# Side-chain changes in a minibinder for an HxlR-type protein

The target is the HTH hxlR-type domain-containing protein from Vulcanimicrobium alpinum.

Target sequence: MRATRRRPRNPGSRAPVVIREGDLMTPLELPDAVATLFASPPPDDCPVQRAIDQIADKWKLRILLALSRDGVVRFRELQRRLDGVSQKVLTSALRELERDGLVTRTAYAEIPPRVEYRASERCASLLPILAQLQEWASRG

Starting minibinder sequence: PSEEKAEEFKEELQELAEDEDISDDSHDFIMKIIENLDKGGGPIPPPEKLTEEQLEILEQVFDDLSPEEFEEYLQ

The two are predicted to dock like this:
């Protein structure tokens, strides 16, 4: 009997996914919010695909995790933690993450100026999802 | 402040000026700073009048400087 994996679900979720368990098919409940994953044809602007695109980069995920762990970080400190990232690549990644609402940049007009980066509240809400994704990937 | 350090700053600034993603105003700002380091050009605007992009440029290049050193190079 092959074991099946079930996605974590919110209470009250009602949309099943069929998972094979040996020779029998059993429904697996899905949250209603993911029903568009099964649309035919799939939408070009899928919210899940858009979220993946916002973080699916060698440096972007590492940046978000470093900021979430360390709080407020300056550019060169972040660059040191991300061994091997160039100044140009890090600058571009931070701009994109800020545009996507995952990083907050705060500039202080001190002498010399100080610029700080932090994970946004939107990023913080993503962390439990990333933890579940990591656990899923580790078991597969 | 040493001339070797000023040359290092100019090299970093020149690299930033080649970035196609910065605004024209920030490109001009960088070139003014290079001129100031090289020939004693006029002072740059105070940090309160700079854009966030310009503040970021200054922080990336000069973050190691004390306030006194920063003013010495950039008046």
């Amino acid at each position: 009997m092959r074991a099946t994996r079930r996605r974590p679900r919110n209470p009250g979720s009602r949309a099943p996914v069929v998972i094979r368990e040996g020779d029998l098919m059993t429904p697996l409940e899905l949250p209603d919010a993911v029903a568009t994953l099964f649309a035919s044809p799939p939408p070009d602007d899928c919210p899940v695909q858009r979220a993946i695109d916002q973080i699916a980069d060698k440096w972007k995920l590492r940046i978000l995790l470093a900021l979430s762990r360390d709080g407020v970080v300056r550019f060169r400190e972040l660059q040191r933690r991300l061994d091997g990232v160039s100044q140009k690549v890090l600058t571009s990644a931070l701009r994109e993450l800020e545009r996507d609402g995952l990083v907050t940049r705060t500039a202080y007009a001190e002498i010399p100026p100080r610029v700080e980066y932090r994970a946004s509240e939107r990023c913080a809400s993503l962390l439990p999802i990333l933890a579940q994704l990591q656990e899923w990937a580790s078991r597969g | 402040p040493s001339e070797e350090k000023a040359e290092e700053f100019k090299e970093e600034l020149q690299e930033l000026a080649e970035d196609e993603d910065i605004s024209d105003d920030s490109h001009d700002f960088i070139m003014k700073i290079i001129e100031n380091l090289d020939k004693g050009g006029g002072p740059i605007p105070p940090p309160e009048k700079l854009t966030e992009e310009q503040l970021e440029i200054l922080e990336q290049v000069f973050d190691d400087l004390s306030p006194e050193e920063f003013e010495e190079y950039l008046q």

All structures and binding outcomes here are computational estimates, and none has been measured.

Step 1. The E59L variant is predicted to be a severely impaired binder. In the starting design, our first template, E59 in helix 3 forms a salt bridge with target R74 and lies against target P113, R114 and V115. Leucine has no charge to offer the arginine, which plausibly explains the loss, but the variant cannot be placed reliably on the target, so its contacts are unknown. The template keeps E59.

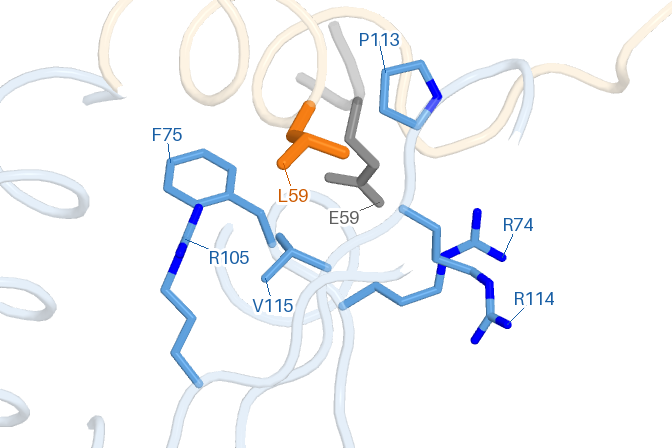
E59L is shown with the old side chain in gray, the new one in orange, and target residues including R74, P113, R114 and V115 in blue. In every panel, a dashed line is a polar contact in that particular model; the text counts only contacts that most of the models share.

Step 2. Following P47K, predicted binding is greatly reduced. Binder P47 sits in a loop and rests against target A109 and I111. With lysine, no dependable binding arrangement emerges. A long, charged side chain probably suits this nonpolar patch poorly, and the loop may also need proline's stiffness. The change is dropped.

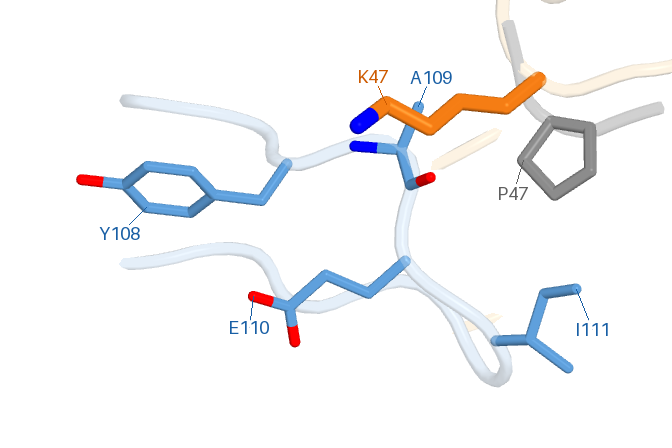
The P47K variant is laid onto the template's pose, beside target Y108, A109, E110 and I111.

Step 3. Q60M is, by prediction, an improvement. Binder Q60, in helix 3, touches target F75 and makes a backbone hydrogen bond to target R76. Methionine preserves these contacts but gives up glutamine's hydrogen bond to target Q87. Elsewhere, binder L16 settles against Q87, and binder D63 loses its salt bridge with R76. A flexible, nonpolar side chain may suit the F75 ring well enough to outweigh the lost polar contacts. Q60M joins the template.

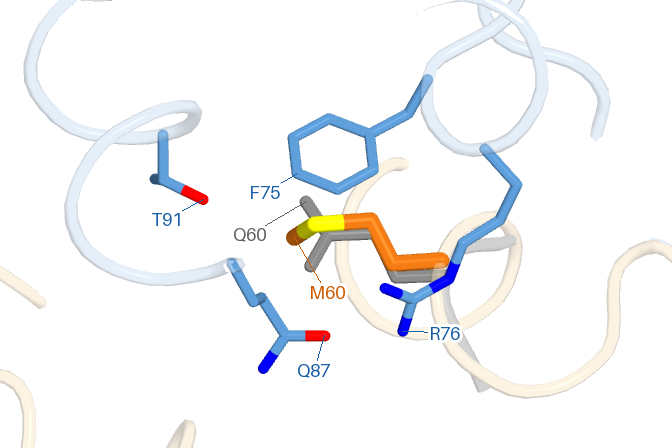
Q60M is shown with target F75, R76, Q87 and T91.

Step 4. The F70M variant's engagement with the target is expected to fade sharply. Binder F70, in helix 4, lies across target I111, P112 and P113, whereas the methionine variant has no trustworthy modelled position. Aromatic rings stack well against prolines, and a flexible chain probably cannot replace that flat surface. F70 stays.

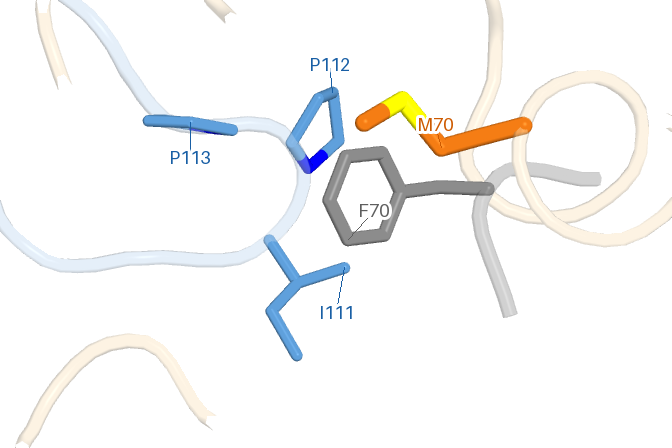
F70M is shown beside target I111, P112 and P113.

Step 5. L55I is computed to be affinity-reducing. From helix 3, binder L55 reaches target A107, A109 and P113. Isoleucine keeps only the P113 contact, and binder F70 loses its own contact with that proline. Leucine and isoleucine are the same size, so shape is the likely cause: branching next to the backbone seems to leave the target's alanines uncovered. The template retains leucine.

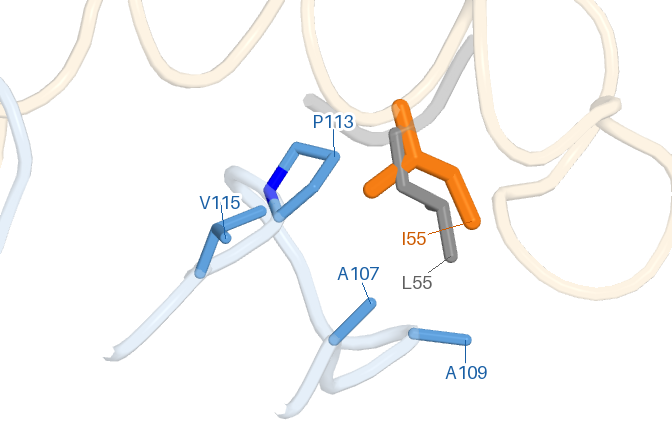
L55I appears with target A107, A109, P113 and V115.

Step 6. In this binder, which now carries M60, E59L greatly reduces predicted binding. The template's glutamate still pairs with target R74 and fits against it and target P113, R114 and V115. The leucine variant again finds no convincing placement. The gain at binder position 60 evidently cannot make up for removing this carboxylate, and the change is discarded.

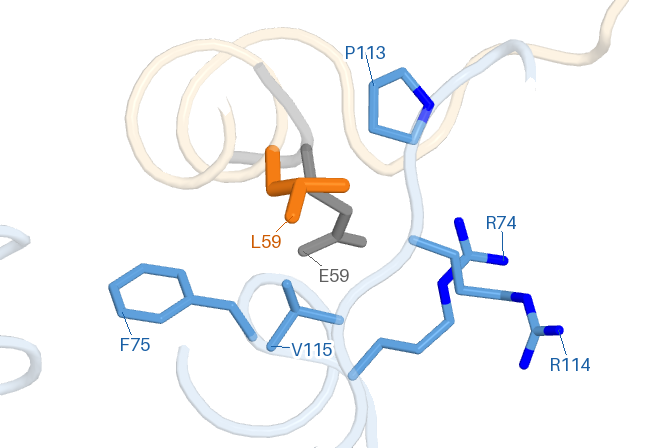
E59L appears among target R74, F75, P113, R114 and V115.

Step 7. The computed verdict on E48S is a roughly equivalent binder. Binder loop residue 48 only grazes target A109, whether it is glutamate or serine. Although it is next to P47 in the binder's sequence, its side chain appears to contribute little to the interface. The template keeps E48.

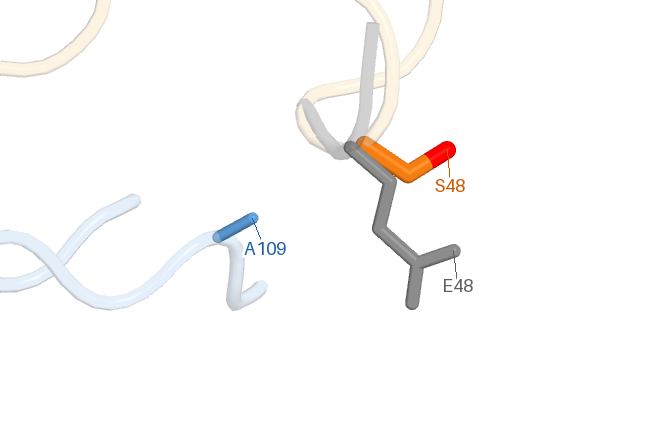
E48S is shown near target A109.

Step 8. Following E59D, modelled binding is greatly enhanced. Aspartate keeps the salt bridge with target R74 and the contacts with target R114 and V115. It no longer lies against target P113, but adds a hydrogen bond to the backbone of V115. Being shorter by a methylene group apparently lets it satisfy both the arginine and the backbone. Read alongside the leucine results, this suggests that the site needs a negative charge and is sensitive to exactly where it sits. E59D enters the template.

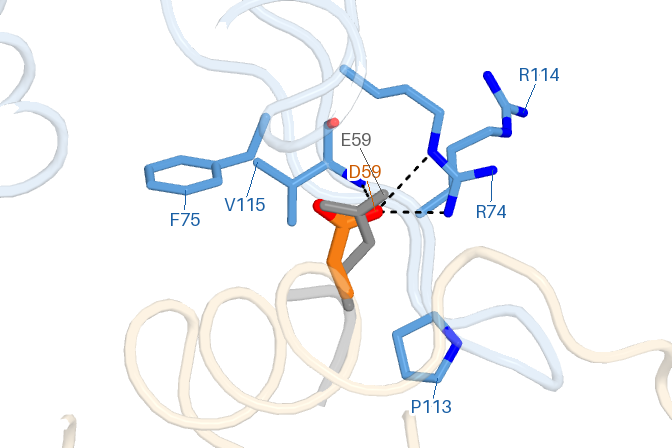
E59D is shown with target R74, F75, P113, R114 and V115.

Step 9. E56K comes out as a broadly neutral change in the predictions. Binder E56, in helix 3, hydrogen-bonds to target Y117. Lysine loses that bond and brings a positive charge near target R95. Both effects look unfavorable, so the contacts do not explain why the reversal is tolerated. E56 remains.

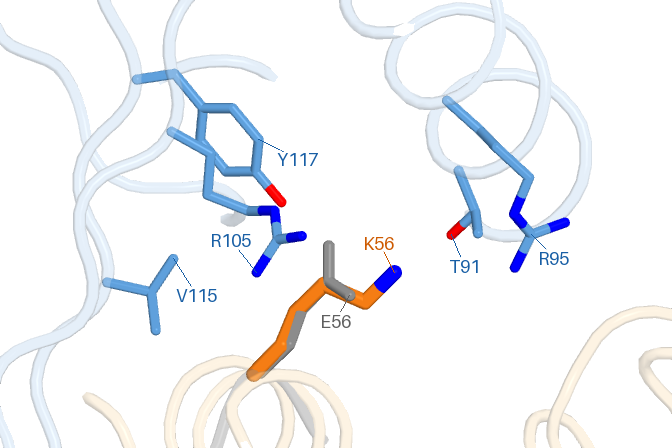
E56K appears with target residues including R95, R105 and Y117.

Step 10. With L16I, L55F and L65I together, engagement with the target is predicted to fade. Isoleucine at binder position 16, in helix 1, largely withdraws from target Q87. Binder F55 covers target A107, A109 and P113 as leucine does, and binder loop residue 65 stays at the fringe of target P112. Elsewhere, binder P47 loses contact with target E110 and I111, and binder P67 with P112, while binder D19, E52 and D63 gain contacts with target K88, R105 and R74, respectively. The bulkier ring may shift the binder, but no single change can be blamed. None is kept.

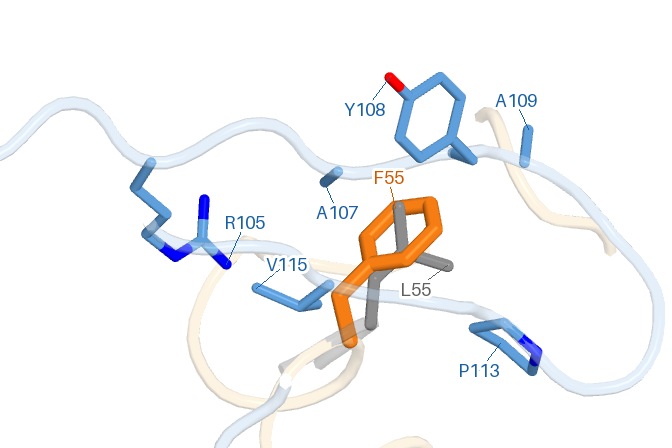
L55F is shown with target residues including A107, A109 and P113.

Step 11. The combination of E12D, E15D and E52R is modelled as about affinity-neutral. In helix 1, binder D12 keeps the salt bridge with target R76 and adds a backbone hydrogen bond to target Q87, while the shortened binder residue 15 now scarcely reaches Q87. In helix 3, binder residue 52 trades its salt bridge with target R105 for one with target E98, though the new arginine lies against the like-charged R105. Gains and losses may cancel. The template is unchanged.

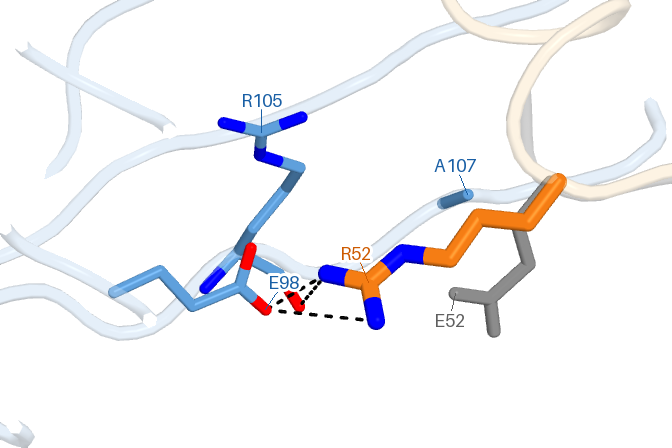
E52R is shown beside target E98, R105 and A107.

Step 12. In this binder, S66I reduces predicted binding. Binder loop residue 66 only brushes target P112 before and after, so the contacts offer no explanation. Serine just ahead of a helix often caps it, and isoleucine could not do that for helix 4, but this is conjecture. S66 stays.

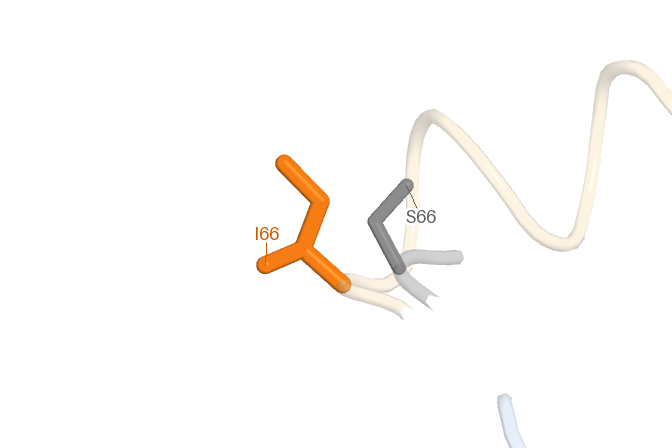
S66I is shown with no target residue close enough to be drawn.

Step 13. The variant with D19E, E52D and E71D is predicted to be an impaired binder. Binder loop residue 19 keeps its salt bridge with target R95, and binder residue 71, in helix 4, remains marginal to target I111. The clearest difference is at binder position 52, where the shorter aspartate loses the salt bridge with target R105. That may contribute, although the changes are not separated and step 11 tolerates losing this bridge when another replaces it. All are dropped.

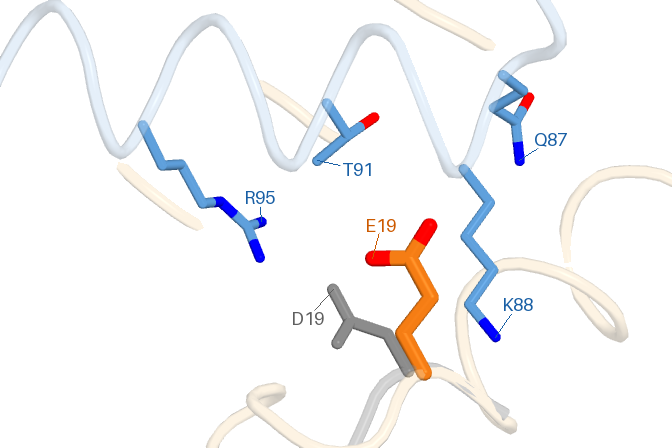
D19E appears with target Q87, K88, T91 and R95.

Step 14. M60W amounts to a large predicted setback. Binder M60 lies against target F75 and Q87, with a backbone hydrogen bond to target R76. Tryptophan retains all of this and also presses against R76, so lost contacts are not the explanation. The rigid indole may be too bulky for a site that accepts slender glutamine and favors methionine. The template keeps M60.

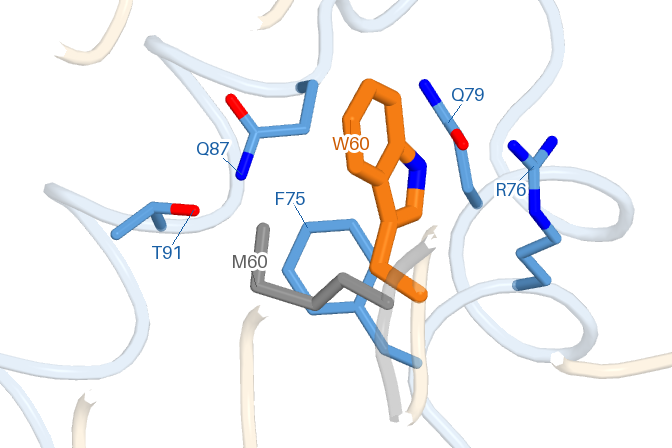
M60W is shown among target F75, R76, Q79, Q87 and T91.

Step 15. The P67W variant's hold on the target is expected to weaken. Binder P67, in helix 4, nestles against target I111 and P112, whereas tryptophan touches only I111. The compact proline ring probably fits this surface better, and it may also help the helix begin. P67 is retained.

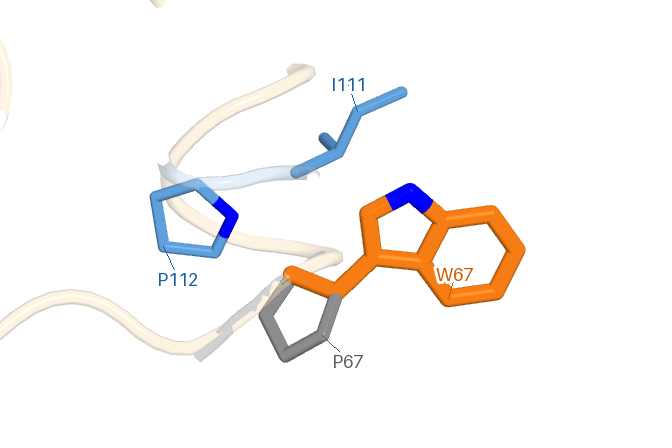
P67W appears beside target I111 and P112.

Step 16. Together, P47N, E52D and F70M are computed to be strongly affinity-reducing. Binder P47 spans target A109, E110 and I111; asparagine keeps A109 and hydrogen-bonds to the E110 backbone, but leaves I111. Binder D52 touches target A107 instead of pairing with target R105. Binder M70 stays on target P112 and P113 but also leaves I111. Uncovering that isoleucine is a plausible cost. F70M alone is damaging in step 4, but each change's share here is unknown. None is carried forward.

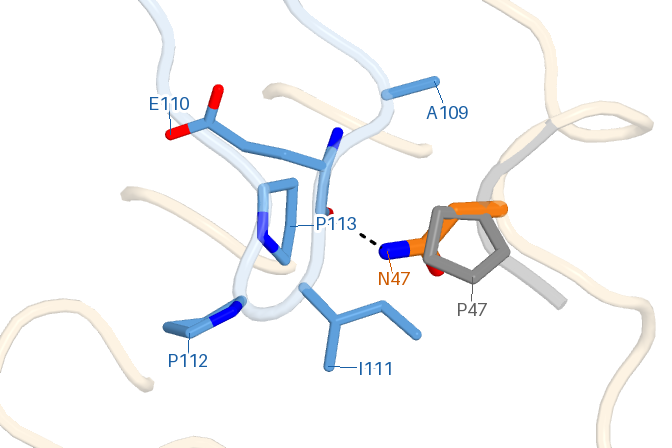
P47N is shown with target A109, E110, I111, P112 and P113.

Step 17. In this binder, the set of D19N, E20P and N36G boosts predicted binding. Binder residue 19 gives up its salt bridge with target R95 and leans on target K88. It is joined there by binder P20, whose glutamate predecessor has no consistent contact. Next along the loop, binder D21 now touches and hydrogen-bonds to target S92. Binder residue 36, in helix 2, has no lasting target contact in either form. Proline may hold the loop in a shape that fits the target's helix, though the credit belongs to the whole set, which enters the template.

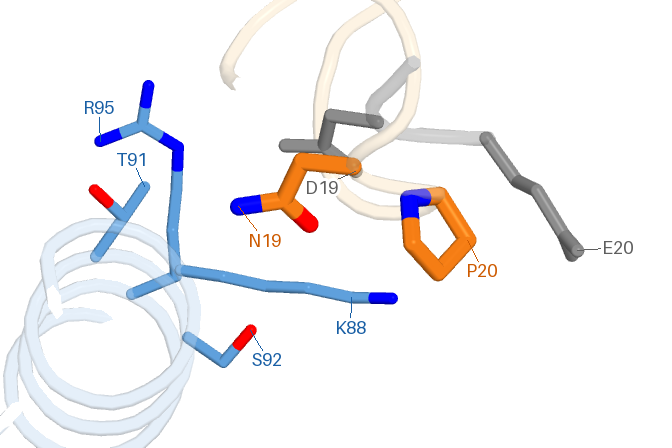
D19N and E20P are shown with target K88, T91, S92 and R95.

Step 18. For E18A, N19R and F62M together, the computed verdict is a severely impaired binder. Binder residue 18, in helix 1, has no regular target contact either way, and binder loop residue 62 still only skims target P112. Arginine at binder position 19 leaves target K88 to touch and hydrogen-bond to target T91. Meanwhile, binder D21 loses its hold on target S92, and binder E56 comes away from target V115. A long, positive side chain may unsettle the loop beside this basic helix, but the other changes could matter too. The template stands.

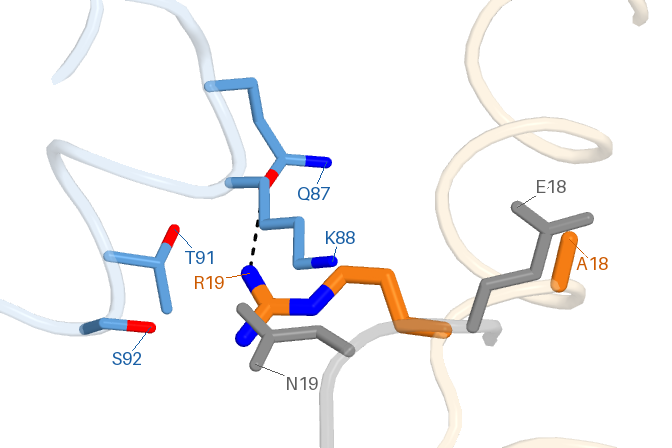
N19R and E18A are shown with target Q87, K88, T91 and S92.

The best design overall is the template from step 17, which carries D19N, E20P, N36G, E59D and Q60M. It is predicted to bind far better than the starting design, and its interface is modelled with confidence.

Final sequence: PSEEKAEEFKEELQELAENPDISDDSHDFIMKIIEGLDKGGGPIPPPEKLTEEQLEILDMVFDDLSPEEFEEYLQ

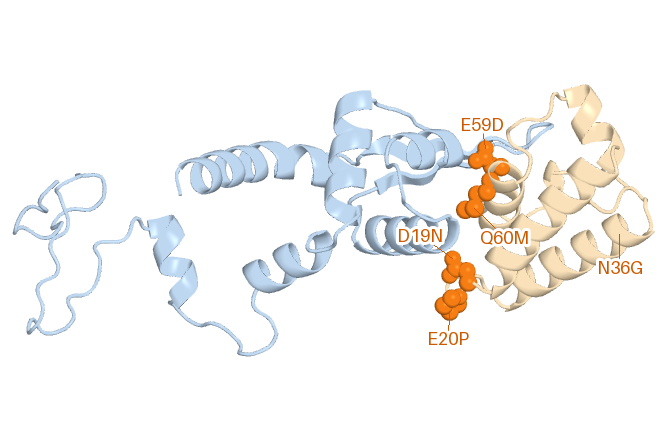
The whole final complex is shown with the target in pale blue, the binder in pale orange, and side chains that differ from the start as orange spheres.

For this target, the predictions favor a precisely placed acid surrounded by closely fitting nonpolar side chains. Binder position 59 does best as aspartate, which reaches both target R74 and the backbone of target V115. Binder position 60 does best as methionine, against target F75. The target's stretch from A107 to P113 favors leucine at binder position 55, phenylalanine at 70, and prolines at 47 and 67.

Around this core, the predictions favor a binder loop with N19 and P20 against target K88 and D21 at target S92, though that evidence comes from combined changes. In the final model, binder E12 pairs with target R76, binder E53 with target R95, and binder E56 with target R95 and R105. Not every such charge need be essential, since an earlier template tolerates lysine at 56.

The predictions argue against swapping the binder's acid at 59 for a hydrophobic residue, and against tryptophan at 60 or 67, lysine at 47, isoleucine at 55 or 66, and methionine in place of the aromatic ring at 70.